A minibinder against a bacterial pyrophosphokinase

A methionine on a helix near the end of the target chain offered a flexible nonpolar surface, with a strand of valines and aspartates close by. The target was 2-amino-4-hydroxy-6-hydroxymethyldihydropteridine pyrophosphokinase, an enzyme of folate synthesis, from the Bacteroidota/Chlorobiota group. Nothing was measured in a laboratory: every structure and outcome was computed.

Target sequence: MMQTVLLGLGTNVGDRIAFLAAAVRGIADMPGTVVDDVSSVYETEPVGDVPQPPYLNLCLSAQTSLEVESFHRHIKELERAIGRNDSVRWGPREIDIDILLFGQTVRNDERLHIPHREMVNRNFVLRPLAEIAPNAVHPLLRKSVTELNAASADRHAADVHEVHTHHLMSLINDSIAHPTV

Starting minibinder, 67 residues: DERERRRQRERLLRRYIKRRFKRFLENPSEKGRENLREIAEFFRKKYKTPEAKRFADKILEELKEFE

This is the structural model for those sequences.
């Protein structure tokens, strides 16, 4: 049975657009999985107390016939494959791929939290998610993404970055010329 | 399946063009117009179905209103 999966993708090190494109392609290549939509790319300031470079974030919607545990395993393998090529063995990952929603699944165990615990607190999730899945409903809060985005108390800016988005679409499609800035 | 992956890429690019065009209409600029024209022409050449051609041609026609 196909379920709708909503994912958050983020990166703040290395060739950020190349990592996002590799992640989108890798998700599209997962068994039983079809990517439906990819949001624009948002450049966002990191959250937390430790200084970090800016993130690039996007959300992705897919349909999958994989069970949630199998889907999660494939996602973790993809994160490692992208990171392995560009980092020291034990260093930070170049890409984070988070399961935001997996149909109406609710999981709250040590390795898997669905709905994602922080999705409702972060504009860098809510804004790209509202772009592609405004009517998706959070299974615990019983609110649409549109309603969650409108109610967000997060003060961090999250705005579309057109040049990064164009670059992403170019890499996914293998040859759109990059726009000049 | 390679055909399915191509359909996914076409859909993603078409949705991106639509969203970018809507943002362009809210705040037109010459650079935005030229970038959209380039993307729409790429889409038309890459995805040669009648539907892709009609979509790209509609975008290109509407962009002429801003020259």
């Amino acid at each position: 049975m196909m379920q709708t999966v909503l994912l958050g993708l983020g990166t703040n090190v290395g060739d950020r657009i190349a990592f996002l494109a590799a992640a989108v392609r890798g998700i599209a290549d997962m068994p039983g999985t079809v990517v439906d939509d990819v949001s624009s790319v948002y450049e966002t300031e990191p959250v937390g107390d430790v200084p970090q470079p800016p993130y690039l974030n996007l959300c992705l919607s897919a349909q999958t016939s994989l069970e949630v545990e199998s889907f999660h395993r494939h996602i973790k393998e993809l994160e490692r494959a992208i990171g392995r090529n560009d980092s020291v063995r034990w260093g930070p990952r170049e890409i984070d791929i988070d399961i935001l929603l997996f149909g109406q699944t609710v999981r709250n165990d040590e390795r898997l939290h669905i709905p994602h615990r922080e999705m409702v607190n972060r504009n860098f999730v809510l804004r790209p998610l509202a772009e592609i899945a405004p009517n998706a409903v959070h299974p615990l809060l019983r609110k649409s993404v549109t309603e969650l985005n409108a109610a967000s108390a997060d003060r961090h800016a999250a705005d579309v970055h057109e040049v990064h988005t164009h670059h992403l679409m170019s890499l996914i499609n293998d040859s759109i010329a990059h726009p000049t800035v | 399946d390679e055909r399915e992956r191509r359909r996914q890429r076409e859909r993603l690019l078409r949705r991106y063009i639509k969203r970018r065009f809507k943002r362009f209409l809210e705040n037109p600029s010459e650079k935005g117009r030229e970038n959209l024209r380039e993307i729409a022409e790429f889409f038309r050449k890459k995805y040669k179905t009648p539907e892709a051609k009609r979509f790209a041609d509609k975008i290109l026609e509407e962009l002429k209103e801003f020259e």

On the binder's first helix, Gln8, Arg11, Leu12, Arg15 and Arg19 followed the target strand from Val34 to Val38, while Tyr16 lay against target Thr165, His166 and the methionine, Met169. The second helix brought Ile39, Phe42 and Lys46 to the target stretch from His166 to Ile176. Each trial was built on, and compared with, the best design so far, called the incumbent.

In trial 1, the prediction for Arg9Asn, Arg15Lys and Tyr16Leu placed the design far below the incumbent. Leu16 kept target Met169 but lost Thr165 and His166, Lys15 paired with target Asp36 instead of Asp37, and the binder shifted. Asn9 retained the arginine's partners. The missing aromatic ring may have mattered, but its effect was not isolated.

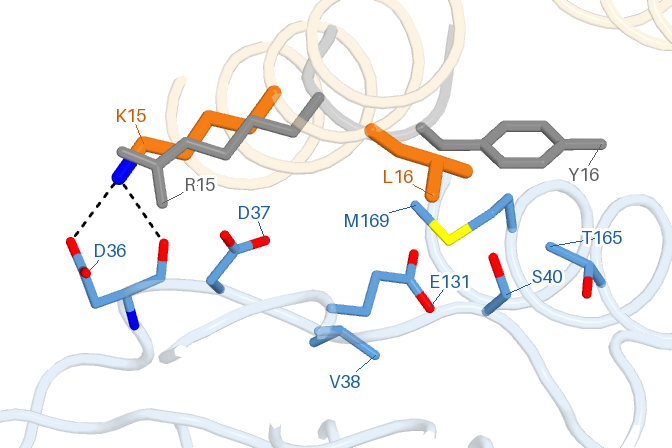
Tyr16Leu and Arg15Lys near target Asp36, Asp37, Thr165 and Met169, with old side chains gray, new ones orange and target residues blue. These views use one predicted model apiece and draw its polar contacts as dashes; some don't hold up in repeat predictions, and the text doesn't count them.

Trial 2 modeled Lys46Asn alone, and it appeared to impair binding severely. The lysine had donated a hydrogen bond to the backbone of target Asn173. The shorter, neutral asparagine found no stable partner, and the binder moved, losing the contacts of Gln8 with the strand. Reach or charge probably helped anchor the second helix.

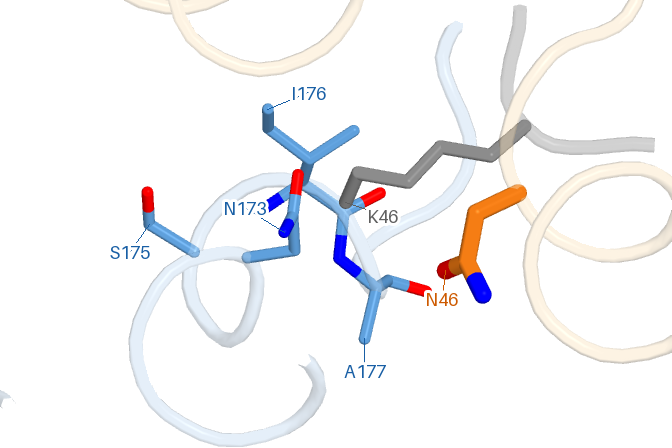
Lys46Asn beside target Asn173, Ser175 and Ile176.

For Arg15Gln, Glu38Arg and Lys46Arg, in trial 3, the predicted consequence was weaker binding. Arg46 preserved the bond to target Asn173, and binder position 38 was peripheral before and after. Gln15 reduced the salt bridge with target Asp37 to a hydrogen bond, making lost charge pairing a plausible cause.

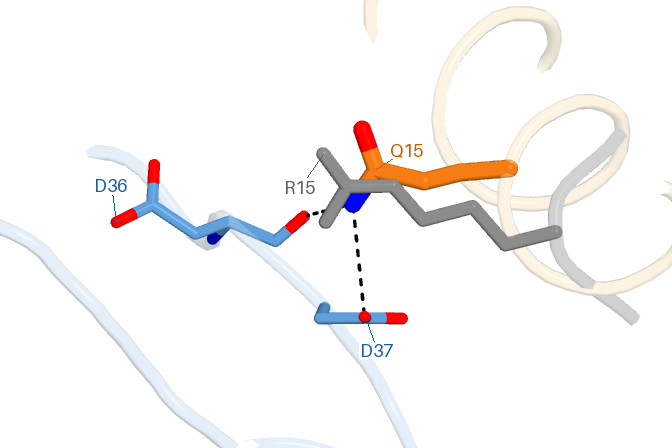
Arg15Gln beside target Asp36 and Asp37.

Computation ranked trial 4, Gln8Leu, Arg23Tyr and Glu38Val, far beneath the incumbent. Gln8 had bonded to the backbone of target Val35, and Arg23 had paired with target Glu131 and Glu162. Leucine and tyrosine could not reproduce those interactions, but no reliable placement emerged to show what they did instead.

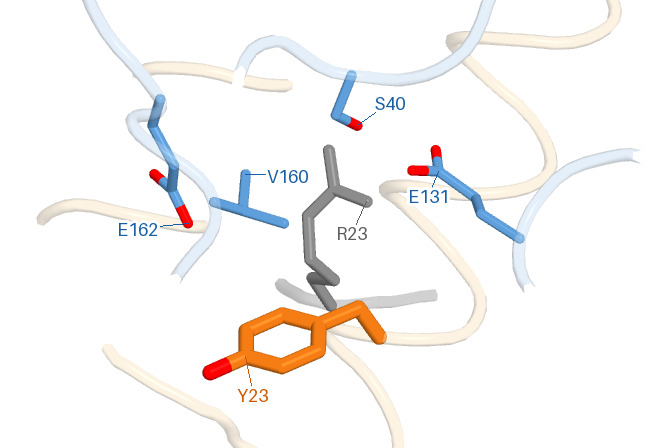
Arg23Tyr near target Ser40, Glu131, Val160 and Glu162.

Modeled in trial 5 were Gln8Arg, Tyr16His and Arg19Phe, which appeared to weaken binding greatly. The binder's position became uncertain. Arg19 had linked target Asp37, Glu131 and the Val38 backbone, an acidic, polar setting that presumably suited a phenyl ring poorly.

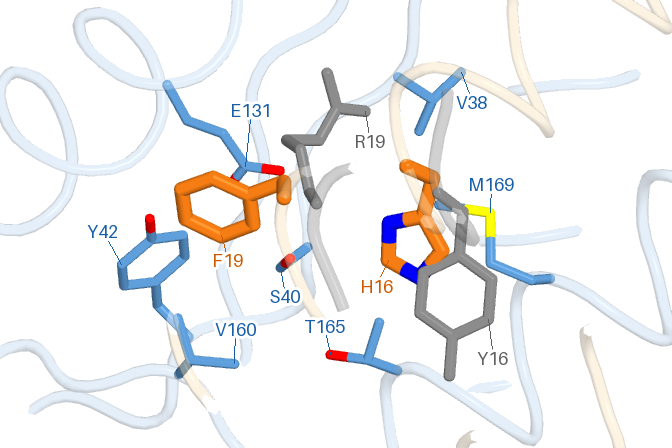
Tyr16His and Arg19Phe near target Val38, Ser40, Glu131 and Met169.

Trial 6 concerned Gln8Leu, Arg9Trp and Tyr16Lys, and predicted binding worsened sharply. No dependable complex resulted. Lysine put a charge where the tyrosine ring had covered target Met169, though either of the other replacements could also have been responsible.

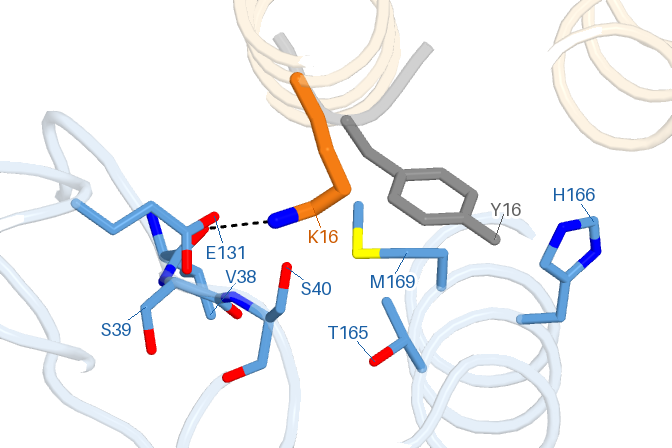
Tyr16Lys near target Ser40, Thr165, His166 and Met169.

Evaluation of Arg11Gln, Leu13Val and Arg19Leu in trial 7 put predicted binding far below the incumbent's. Arg11 had bonded to the backbone of target Val35 and Asp36, and Leu13 had rested on target Asn173 and Ile176. Leucine at position 19 could form no salt bridges, but the variant's placement was too uncertain to read new contacts.

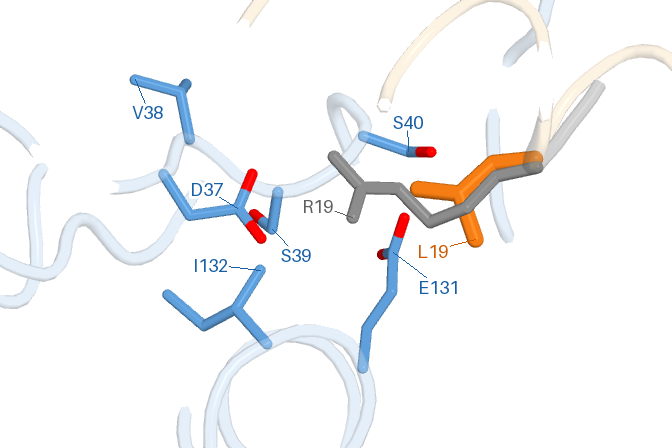
Arg19Leu, overlaid on the earlier design's pose, near target Asp37, Val38 and Glu131.

In trial 8, Tyr16Thr, Asn35Ile and Phe42Asn were modeled, and binding appeared to suffer heavily. Thr16 held only target Met169, and Asn42 merely grazed Asn173, where phenylalanine had also covered Ser175 and Ile176. The binder shifted. New packing of Ile35 against target Glu162 and His166 apparently did not make up for two lost rings.

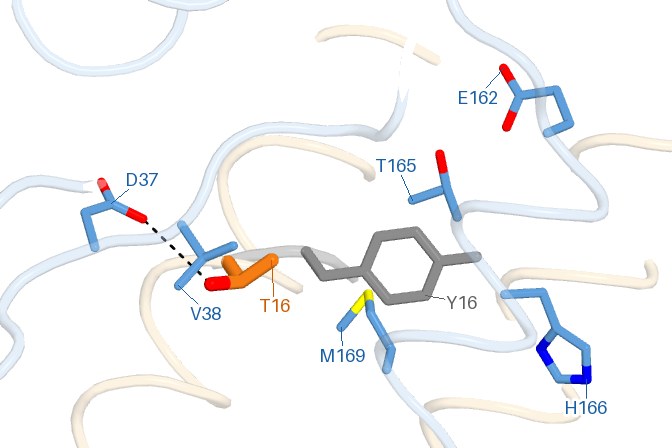
Tyr16Thr near target Thr165, His166 and Met169.

The subject of trial 9 was Arg15Val alone, and predicted binding fell steeply. The short, branched valine scarcely reached target Asp37, losing both that salt bridge and the hydrogen bond to the Asp36 backbone. This suggested that the acidic strand favored a long, positively charged donor.

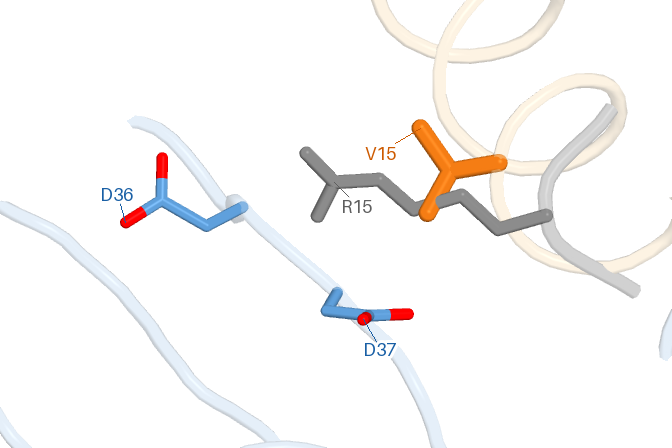
Arg15Val beside target Asp36 and Asp37.

The prediction for trial 10, Arg11Thr, Leu12Asn and Glu38Ile, left it far behind the incumbent. The binder could not be placed with confidence. Leu12 had lain against target Val35, Asp37 and Val38, and a polar amide was probably a poor match for the valines, although shortening Arg11 may also have contributed.

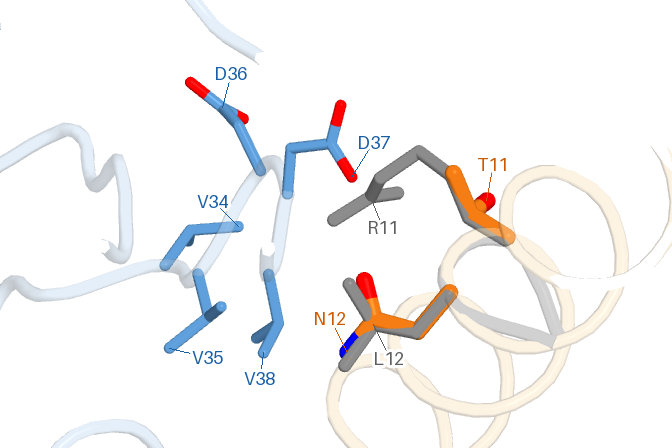
Leu12Asn and Arg11Thr, overlaid on the earlier design's pose, along target Val34 to Val38.

Trial 11 modeled Ile39Phe alone, and it appeared to enhance binding. Isoleucine had touched only target His166, whereas the ring spread across Thr165, His166 and Met169, and this broader packing was the likely benefit. The binder shifted: Tyr16 gained a hydrogen bond to target Ser40, Gln8 and Arg11 lost strand contacts, and Arg9 approached the like charge of target Arg25. The variant became the incumbent, carrying Phe39 forward.

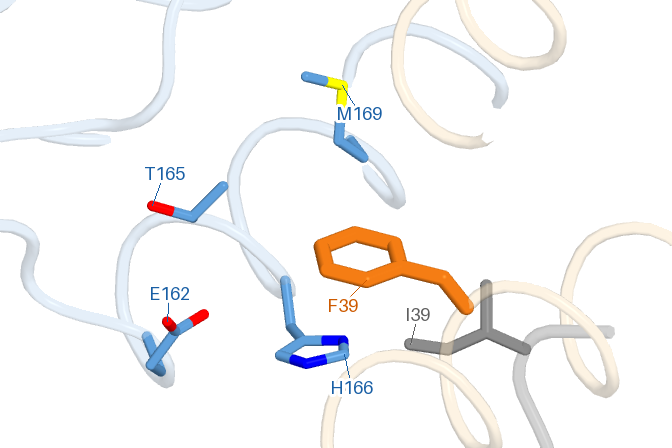
Ile39Phe beside target Glu162, Thr165, His166 and Met169.

For Arg19Lys, in trial 12, the predicted consequence was much weaker binding. Lysine kept the salt bridges to target Asp37 and Glu131 and the bond to the Val38 backbone, but no longer packed against Glu131. The binder moved, and Tyr16 lost target Ser40. Arginine's flat guanidinium group may have mattered beyond its charge, although the contacts only partly explained so large a loss.

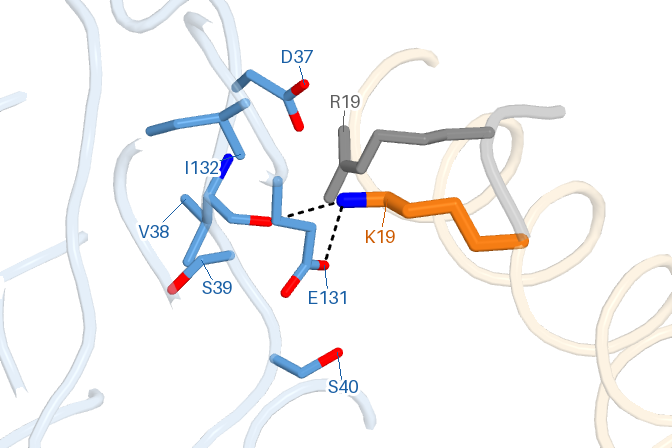
Arg19Lys near target Asp37, Val38, Ser40 and Glu131.

Computation placed Glu2Phe, Glu10Ile and Arg23Tyr, in trial 13, below the incumbent. All three positions were marginal, including Arg23, which had lost its salt bridges in the incumbent. Neither new ring found a steady partner. Elsewhere, binder Arg9 lost target Ile172 and Phe42 lost target Asn173, but the replaced residues offered no clear explanation.

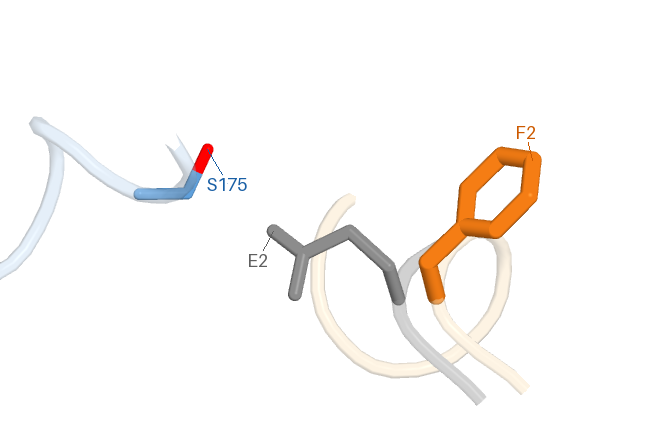
Glu2Phe with target Ser175.

Modeled in trial 14 were Leu12Arg, Arg15Val and Tyr16His, which appeared to damage binding badly. No trustworthy arrangement emerged. The set introduced a charge where leucine had met target Val35 and Val38, shrank the ring spanning target Ser40 and Met169, and repeated a replacement that had been costly alone.

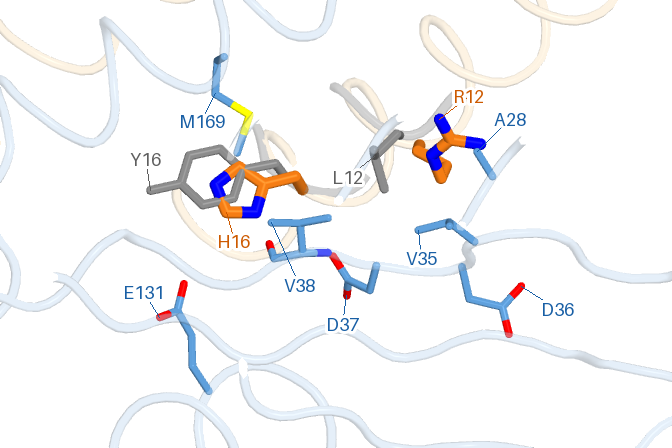
Tyr16His and Leu12Arg, overlaid on the earlier design's pose, near target Val35, Val38 and Met169.

Trial 15 concerned Arg5Leu, Arg9Ala and Leu12Ile, and predicted binding improved. Leu5 exchanged a salt bridge with target Asp29 for packing against Ala28 and Asp29. Ala9 stayed against target Ile172 and Asn173 while removing the positive charge near Arg25. Ile12 kept target Val35 and Val38 and reached Met169 in place of Asp37, and Gln8 returned to the strand. Relieved repulsion and better nonpolar fit were both plausible, but no replacement could be credited separately. All three were kept.

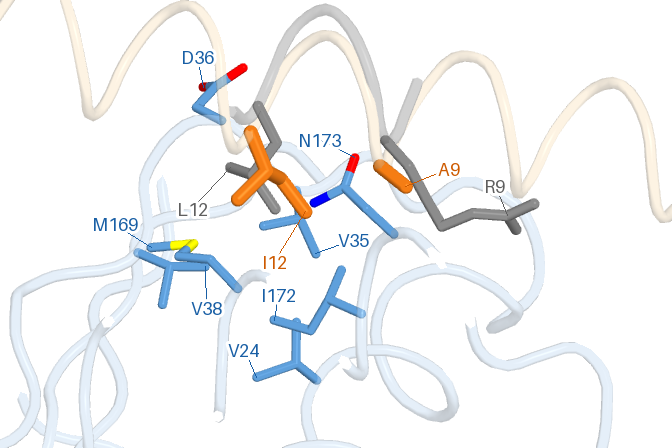
Leu12Ile and Arg9Ala near target Val35, Val38, Met169, Ile172 and Asn173.

The best design overall thus carried Arg5Leu, Arg9Ala, Leu12Ile and Ile39Phe. It was predicted to bind far better than the starting design, with a confidently modeled interface.

Final sequence: DERELRRQAERILRRYIKRRFKRFLENPSEKGRENLREFAEFFRKKYKTPEAKRFADKILEELKEFE

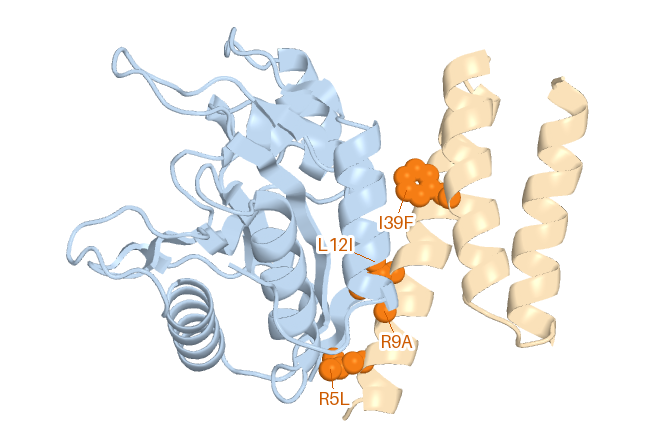
The whole final complex, with the target pale blue, the binder pale orange and side chains that differ from the start as orange spheres.

The predictions favored a binder that surrounded target Met169 and its neighbors with nonpolar surface: isoleucine or leucine at binder position 12, tyrosine at 16 and phenylalanine at 39, with Leu13 and Phe42 extending the packing to target Asn173. Along the acidic patch of target Asp36, Asp37 and Glu131, they favored arginines at binder positions 15 and 19. At 46 they favored a long cationic side chain, the retained lysine reaching target Asn173 and Asp174. The evidence was most direct for positions 15, 19, 39 and 46, each tested alone.

The replacements most clearly disfavored were valine at 15, asparagine at 46 and even lysine at 19. More tentatively, since the evidence came from combined replacements, the predictions argued against giving up Tyr16 or making position 12 polar, and for uncharged side chains at 5 and 9, near target Arg25, Ala28 and Ile172.